The antibody covered a patch of loops, bordered by strand and helix, on an AMMECR1 domain-containing protein from unclassified Candidatus Gracilibacteria. This surface mixed exposed backbone and nonpolar side chains with several acidic residues.

Target sequence: MLNIISQTMEFYTKYKKVPSLSDIKIENSSLLEGKTSLFITLYKNGEIRGSAGNIREITSSTAEELIQNTIHAISKDHRFPEIKIDDVKDLKIRLDVITNRRVIQDNELTKIDPVKNGVLAIKKDYSKLAVILPNIHPTLLTGDDFAPILKEKLGEKYFKANEYIVYEIQTEVSRDF

Starting antibody Fv: VH: QVQLQHSGGGLEQPGGSLRISCAASGFTFRDSTISWVRQAPGKGLQWVSTINSFSDRTHYADSVRGRFTVSRDTSKNMVYLQMNSLRVEDTALYYCVKIEWYNLFWGQGTLVTVSS VL: DIQMTQSPATLSVSPGETVTLSCRASQSVDNWFAWYRHKAGQAPMILVSGILTGASGAPARFSGSGYGTEFTLTITSLQSEDFAVYYCLQYFRSRLTFGQGTKVEVK

Co-folded model of the target and the binder:
């Protein structure tokens, strides 16, 4: 999976085109099947440089989800300029594949250990969402840290849990570092 | 681009008080966590306190708990360390350290001297 | 607290040599870990972050490895400016702990 991310970054930055499945070497044919929720986080010099992910599988395959989310992470993260070809060699990749999700009640949020599990909050009208991946930041100490981060990510003054469907999530993490 | 500017060091008597500060700036300044770390003369580095940017939670080393208070002004990207009931063993070069994902940024340090 | 133990305490070497320094954490810190050097009269300089690439401006002769509890710093082709004290640190869960230092000195 990381190889598809790397090839997509090189292809897109070189040609300014979305690669097709034929433009990418895919050694595991199972990635051409099945649908996956995944998140890509990119780092440069130890700092976040772009991220993207999907909670709803809207493509026909894991390989296509990887391609689309890679392009979003390098070109559509509004916090950062678009990644250029000269930057690609300096990037480090974290890939989270969601392996489990469980709807939780409001009183469970503070009991979740942010090192072991993440959270996903989806507004009940489906207008917005936020994710906090497991062990994504070294300063996450306890579940009490989730609501302040979620409110910032969702643009809320306070995190009103009753307006959201909240999941506890588990991910399988792959990284090239 | 990340810059950590210290101020407020100096000489104080045992039992006295002093406030030191750290200003963070740069394009990468965002959800930052700031730690205070000190180095006494001829000693290694010692963690003093941390303030978490997104929850304003504070943590203290046992040697300073109850005497030091870390705080911040988010509108100015300033972090403060209020040091009360100073002791001679608090004499050190004090650094602020910004934690940004997998990177750490150090300021130049400010000297605090506690002597009678 | 997570204790960080460095070895050796002192290393006497000649310029141009390759050295390896070790750091052990008392419990897993994942890769929320860094190596830095502190040369007398200068501010601390981060050499290797937890993603094992040199920080911006760190020389390429510094490389790190490790995950969990065991970490190493390798310095190839030692230069005159490399004779300094090297520290490991962990920054897991909002608390920092430091190794006691390894002094690299000229033989």
């Amino acid at each position: 999976m990381l190889n598809i991310i790397s090839q997509t970054m090189e292809f897109y930055t070189k040609y300014k085109k979305v690669p097709s499945l034929s433009d990418i070497k895919i050694e595991n044919s199972s990635l051409l099947e099945g649908k996956t929720s995944l998140f890509i986080t990119l780092y440069k010099n130890g700092e976040i440089r772009g991220s993207a992910g999907n909670i709803r599988e809207i493509t026909s395959s894991t390989a296509e989800e990887l391609i689309q989310n890679t392009i979003h992470a390098i070109s559509k993260d509004h916090r950062f300029p678009e990644i250029k070809i000269d930057d690609v060699k300096d990037l480090k990749i974290r890939l989270d594949v969601i392996t489990n999700r469980r709807v939780i009640q409001d009183n469970e949020l503070t009991k979740i250990d942010p090192v072991k599990n993440g959270v996903l909050a989806i507004k009940k009208d489906y207008s917005k969402l936020a994710v906090i991946l497991p062990n994504i930041h070294p300063t996450l100490l306890t579940g009490d840290d989730f609501a302040p981060i979620l409110k910032e990510k969702l643009g809320e003054k306070y995190f009103k849990a009753n307006e959201y469907i909240v999941y506890e999530i588990q991910t399988e993490v792959s990284r090239d570092f | 681009q990340v810059q950590l500017q210290h101020s407020g060091g100096g000489l104080e008597q045992p039992g006295g008080s002093l406030r030191i500060s750290c200003a963070a700036s740069g394009f990468t300044f965002r959800d930052s966590t700031i730690s205070w770390v000190r180095q006494a003369p001829g000693k290694g580095l010692q963690w003093v306190s941390t303030i978490n940017s997104f929850s304003d939670r504070t943590h203290y080393a046992d040697s300073v708990r109850g005497r030091f208070t870390v705080s911040r002004d988010t509108s100015k990207n300033m972090v403060y360390l209020q040091m009360n009931s100073l002791r001679v063993e608090d004499t050190a070069l004090y650094y602020c350290v910004k934690i940004e994902w997998y990177n750490l940024f150090w300021g130049q340090g400010t000297l605090v001297t506690v002597s009678s | 607290d997570i204790q960080m133990t460095q070895s050796p305490a002192t290393l006497s070497v000649s310029p141009g040599e390759t050295v390896t320094l070790s750091c052990r954490a008392s419990q897993s810190v994942d890769n929320w870990f860094a190596w830095y050097r502190h040369k007398a009269g200068q501010a601390p300089m981060i050499l290797v972050s937890g993603i094992l690439t040199g920080a911006s401006g760190a020389p390429a002769r510094f490389s790190g490895s490790g995950y969990g509890t065991e970490f190493t710093l390798t310095i190839t082709s030692l230069q005159s400016e490399d004779f300094a004290v090297y520290y490991c640190l962990q920054y897991f869960r909002s608390r920092l702990t430091f190794g006691q230092g390894t002094k690299v000195e000229v033989k």

None of these antibodies was ever made or assayed, so every structure and every effect on binding is a computed prediction. Residues are numbered sequentially along each chain, and those without a heavy-chain or light-chain label belong to the target. Each candidate carried one mutation and was compared with the parent, the best design up to that point.

The first candidate, light-chain N31Y, was predicted to destabilize the complex. The asparagine in CDR-L1 had only grazed target R175 and F177, whereas tyrosine lay against R175 and hydrogen-bonded to the backbone of F177. Meanwhile, light-chain I51 lost contact with G46. The larger ring may have disturbed its surroundings, but the contacts did not clearly explain the result. The parent was kept.

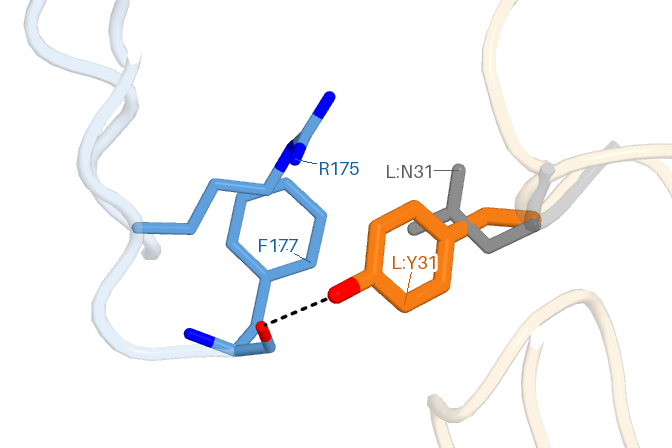
Light-chain N31Y, with the old side chain in gray, the new one in orange, and target R175 and F177 in blue. Each close-up shows one of several predicted models, with close polar atoms joined by dashes; the text counts only contacts that most of the models share.

Heavy-chain Y102L was predicted to destabilize the complex severely and was discarded. Like the tyrosine before it, this CDR-H3 leucine touched target Y43, G46 and F177 and shared a backbone hydrogen bond with G46. Nearby, however, light-chain I51 came away from G46 and K92. Leucine probably reached the same partners without filling the space between them as a broad aromatic ring did.

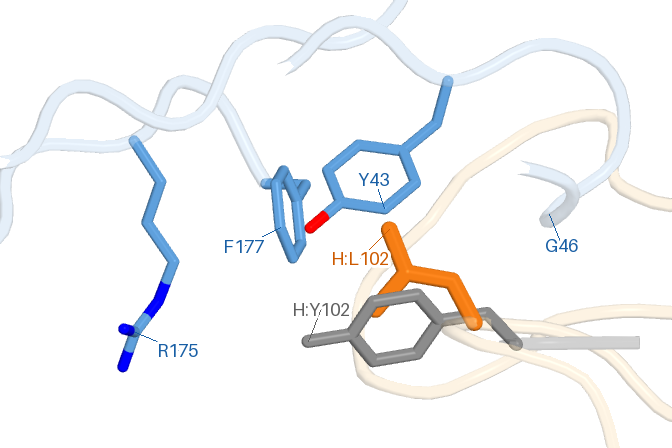
Heavy-chain Y102L beside target Y43, G46, R175 and F177.

At the neighboring position, heavy-chain N103S left predicted stability essentially unchanged. Asparagine and serine each hydrogen-bonded to the backbone of target N45, suggesting that either small polar side chain could do the job. The parent retained its asparagine.

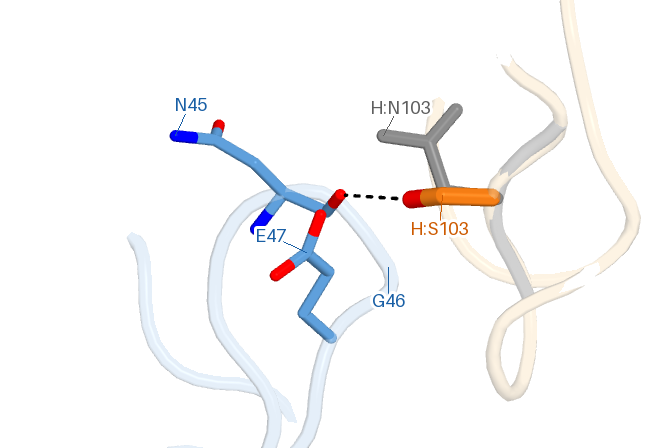
Heavy-chain N103S with target N45, G46 and E47.

Heavy-chain T28S made no appreciable difference to the modelled stability and was not adopted. Neither residue at this CDR-H1 position had a lasting contact with the target, so removing a methyl group had little to act on.

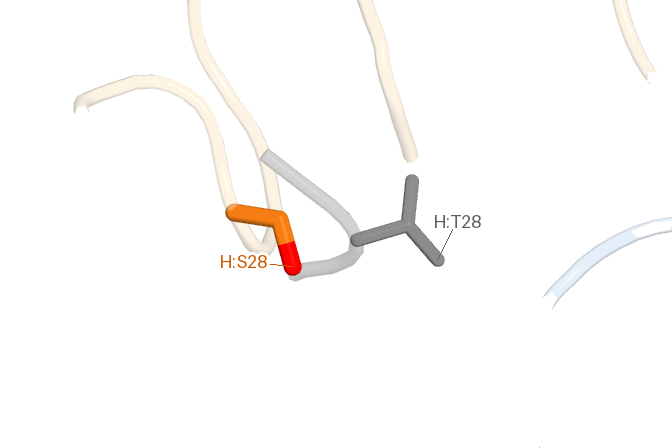
Heavy-chain T28S, with the old binder overlaid on the new pose and no target residue near enough to draw.

The same substitution later in CDR-H1, heavy-chain T33S, was also predicted to be neutral. Serine preserved the threonine's packing against target T139 and added a hydrogen bond to it. Elsewhere, heavy-chain R57 gained a salt bridge to D144, while heavy-chain F105 lost contact with E47. These changes may have offset one another, and the parent stood.

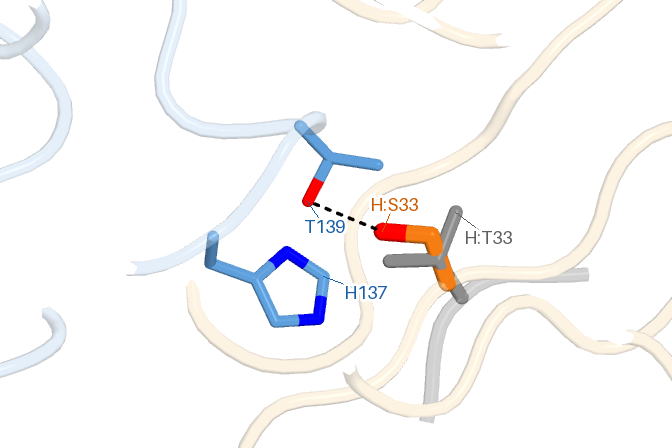
Heavy-chain T33S near target H137 and T139.

A large destabilization of the complex was predicted for light-chain Y91V, in CDR-L3. Valine still rested on target P138, as tyrosine had, and new contacts even appeared elsewhere, including a hydrogen bond from light-chain S56 to N45. The contacts alone therefore did not explain the rejection. Aromatic rings pack well against proline, and a short branched side chain may have been a poor substitute.

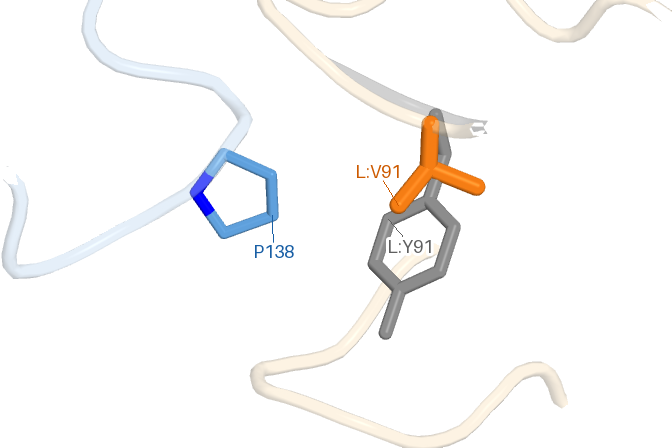
Light-chain Y91V against target P138.

Light-chain Y91Q was likewise predicted to destabilize the complex greatly. Glutamine also reached target P138, but heavy-chain R57 lost its hydrogen bond to T142 and light-chain R93 left L141. Since neither a small nonpolar residue nor a longer polar one could replace it, the tyrosine's ring probably mattered, whether for covering the proline or for supporting the antibody's loops. Tyrosine stayed.

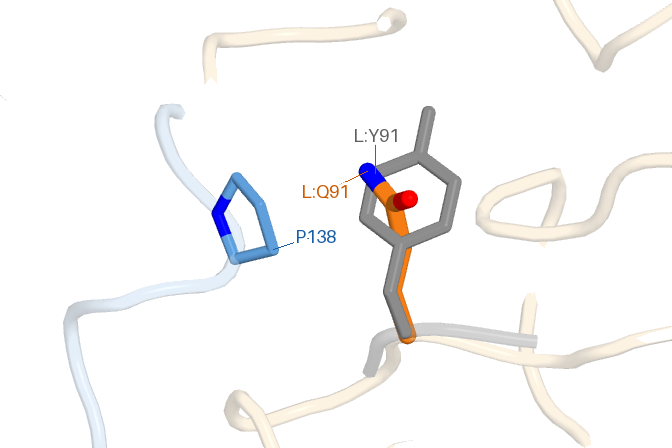
Light-chain Y91Q against target P138.

With heavy-chain I99M, the complex was predicted to be about as stable as before. The CDR-H3 isoleucine had packed against target T139, while the more flexible methionine only brushed T139 and H137. That packing apparently contributed little, and the mutation was not carried forward.

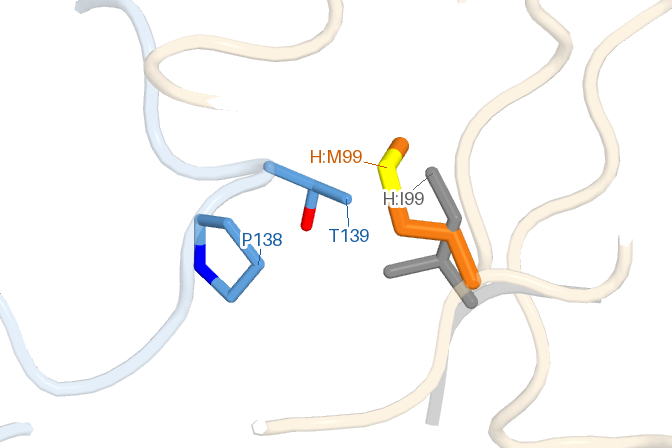
Heavy-chain I99M near target P138 and T139.

Heavy-chain F54I, in CDR-H2, was predicted neither to stabilize nor to destabilize the complex. Phenylalanine had leaned on I149 in a target helix, and isoleucine touched both I149 and P148, although heavy-chain N52 lost its hydrogen bond to the T139 backbone. An aromatic ring seemed dispensable here, but the parent remained in place.

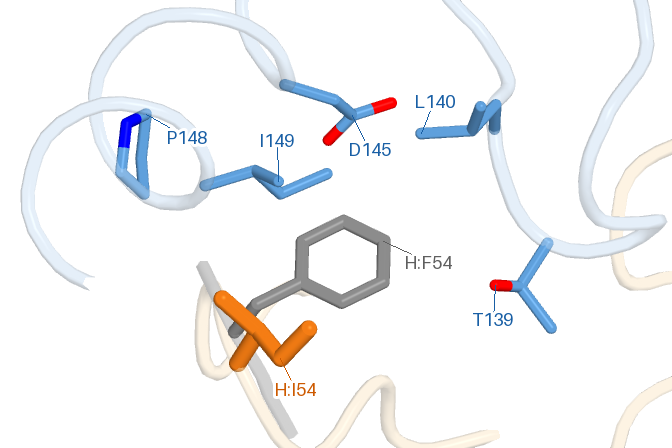
Heavy-chain F54I with target T139, L140, D145, P148 and I149.

Predicted stability also held level with heavy-chain N52H, which was set aside. This CDR-H2 position exchanged a hydrogen bond to the backbone of target T139 for packing against L141, and heavy-chain N103 gained a hydrogen bond to E47. The trade appeared roughly even.

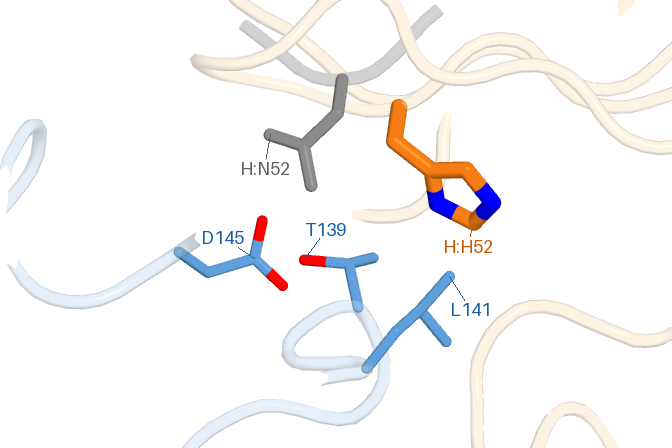
Heavy-chain N52H among target T139, L141 and D145.

Heavy-chain R57K was predicted to stabilize the complex, and this candidate became the parent. The CDR-H2 arginine had made a hydrogen bond to target T142 and a salt bridge with D145, yet lysine scarcely reached T142. Other contacts shifted: heavy-chain F29 settled against H137 and L140, and heavy-chain R30 against E152. Light-chain R93 left L141, and heavy-chain E100 and heavy-chain F105 stopped packing against E47. The benefit may have come from this wider adjustment, which added CDR-H1 packing and perhaps eased the repulsion between two glutamates.

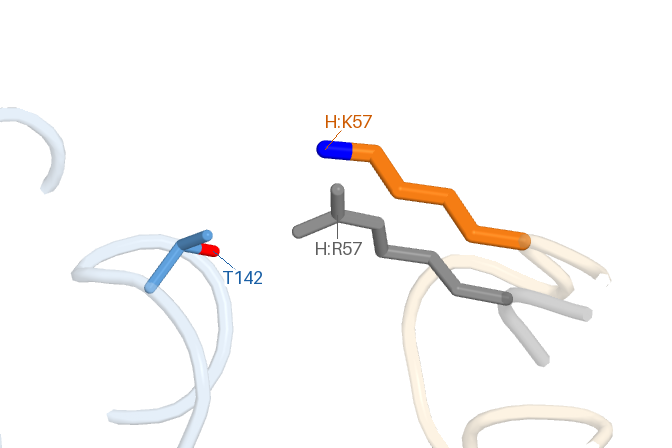
Heavy-chain R57K near target T142, with the old binder overlaid on the new pose.

Added to that parent, light-chain I51S was predicted to stabilize the complex further and was carried forward too. The CDR-L2 isoleucine had contacted target Y43, G46, K92 and F177, whereas serine merely skimmed F177. Light-chain L52 took over the packing on K92, while heavy-chain N103 lost a hydrogen bond to E47 and light-chain Y67 lost contact with R175. A smaller residue may have let the loop sit more comfortably, although the contacts did not establish this.

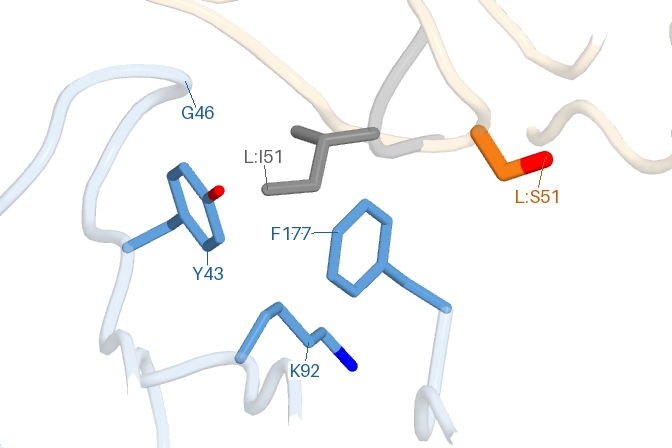
Light-chain I51S with target Y43, G46, K92 and F177.

Heavy-chain N52R was predicted to destabilize the complex relative to the new parent. Asparagine now both touched target L141 and hydrogen-bonded to the T139 backbone. Arginine kept the packing but replaced the hydrogen bond with a salt bridge to D145, from which heavy-chain F54 withdrew. Histidine had given up the same bond without penalty in the earlier parent, so arginine's length or charge was the likelier problem. Asparagine was retained.

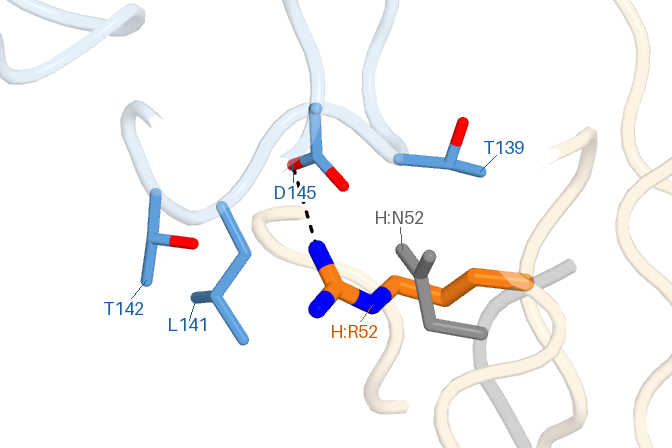
Heavy-chain N52R among target T139, L141, T142 and D145.

For light-chain G50I, the prediction was a sharply destabilized complex, and the candidate was dropped. The CDR-L2 glycine had lain just within reach of target F177, but isoleucine made no persistent target contact. Heavy-chain W101 also lost its packing on I136, and heavy-chain F54 on D145. A branched side chain may have crowded neighboring loops or prevented a backbone shape available to glycine.

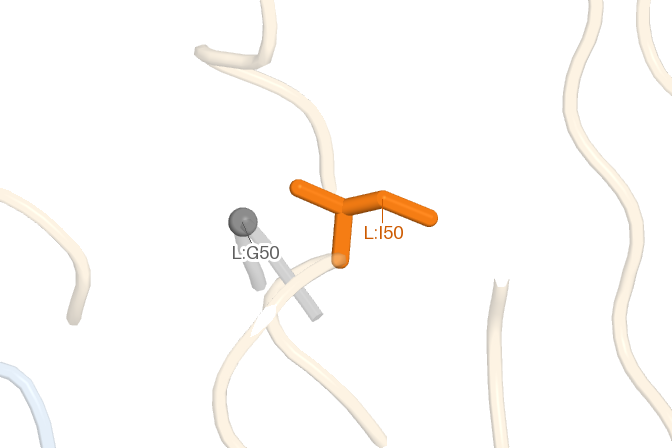
Light-chain G50I, with no target residue near enough to draw.

Heavy-chain F54H had little effect on predicted stability and was not kept. Histidine maintained the contact that phenylalanine made with target D145 in this parent, and touched P148 in place of I149. Together with the isoleucine result, this suggested a position tolerant of quite different side chains.

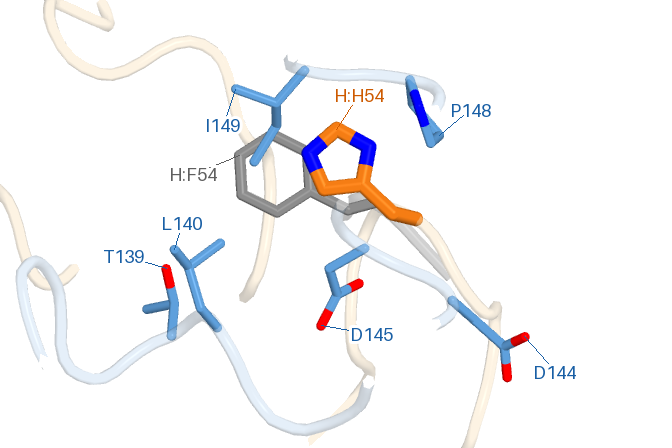
Heavy-chain F54H with target T139, L140, D144, D145, P148 and I149.

Light-chain S94F was predicted to destabilize the complex. The CDR-L3 serine had hydrogen-bonded to the backbone of target P138 through both its own backbone and its hydroxyl. Phenylalanine gave up those bonds and lay against L141. The new packing apparently could not repay the loss of well-placed polar contacts, so serine stayed.

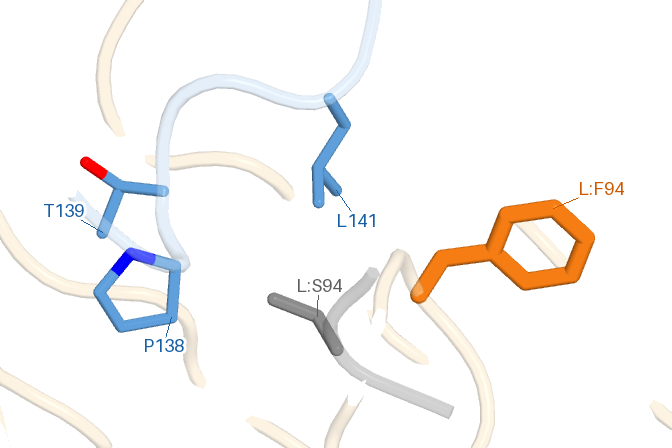
Light-chain S94F beside target P138, T139 and L141.

Destabilization was also predicted for heavy-chain S55N, leaving the parent unchanged. The CDR-H2 serine had made only glancing contact with target D144 and D145. Asparagine formed a hydrogen bond to D145, while heavy-chain H59 replaced heavy-chain N52 against L141. The contacts offered no clear cause, though a new bond to an exposed carboxylate may not repay the cost of displacing water.

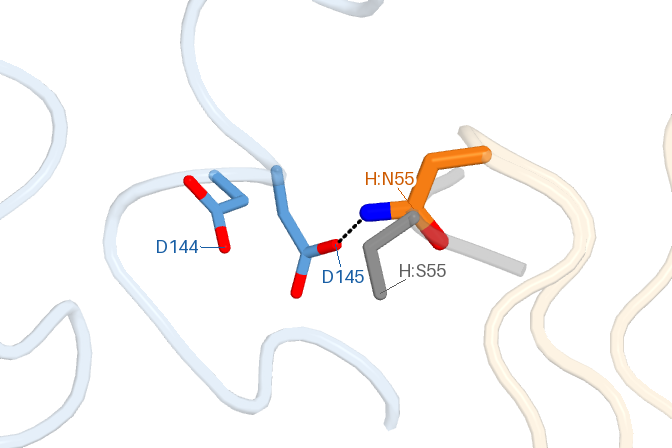
Heavy-chain S55N near target D144 and D145.

The best design overall combined heavy-chain R57K with light-chain I51S. It was predicted to form a far more stable complex than the starting antibody, and its interface was modelled with confidence. In this model, heavy-chain K57 engaged the target more closely than when first introduced, hydrogen-bonding to T142 and forming a salt bridge with D144.

Final antibody Fv: VH: QVQLQHSGGGLEQPGGSLRISCAASGFTFRDSTISWVRQAPGKGLQWVSTINSFSDKTHYADSVRGRFTVSRDTSKNMVYLQMNSLRVEDTALYYCVKIEWYNLFWGQGTLVTVSS VL: DIQMTQSPATLSVSPGETVTLSCRASQSVDNWFAWYRHKAGQAPMILVSGSLTGASGAPARFSGSGYGTEFTLTITSLQSEDFAVYYCLQYFRSRLTFGQGTKVEVK

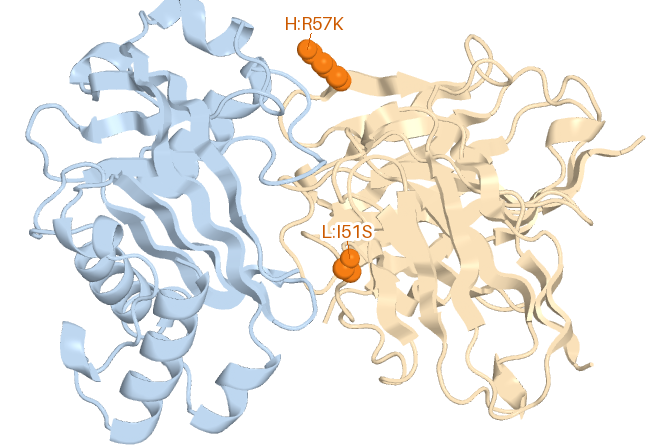
The whole final complex, with the target in pale blue, the antibody in pale orange, and the side chains of heavy-chain K57 and light-chain S51 as orange spheres.

Taken together, the predictions favored aromatic side chains against the target's loops and adjoining strands. The strongest evidence was for heavy-chain Y102, on Y43, G46 and F177, and for light-chain Y91, on P138. Heavy-chain W101 and light-chain W32 both covered I136 and H137, and light-chain R93 paired with D113, although none of these was mutated. Around this core, the models favored small polar residues that could bond to exposed target backbone: serine at light-chain 94, and asparagine or serine at heavy-chain 103. They preferred lysine to arginine at heavy-chain 57, beside the acidic helix, and a compact CDR-L2 with glycine at light-chain 50 and serine at light-chain 51. Heavy-chain 28, 33, 54 and 99 tolerated the substitutions tried.

The predictions argued against replacing either core tyrosine with a non-aromatic residue, adding bulk at light-chain 31, 50 or 94, and reaching for D145 with arginine at heavy-chain 52 or asparagine at heavy-chain 55. On this surface, an extra hydrogen bond or salt bridge was not enough by itself to improve predicted binding.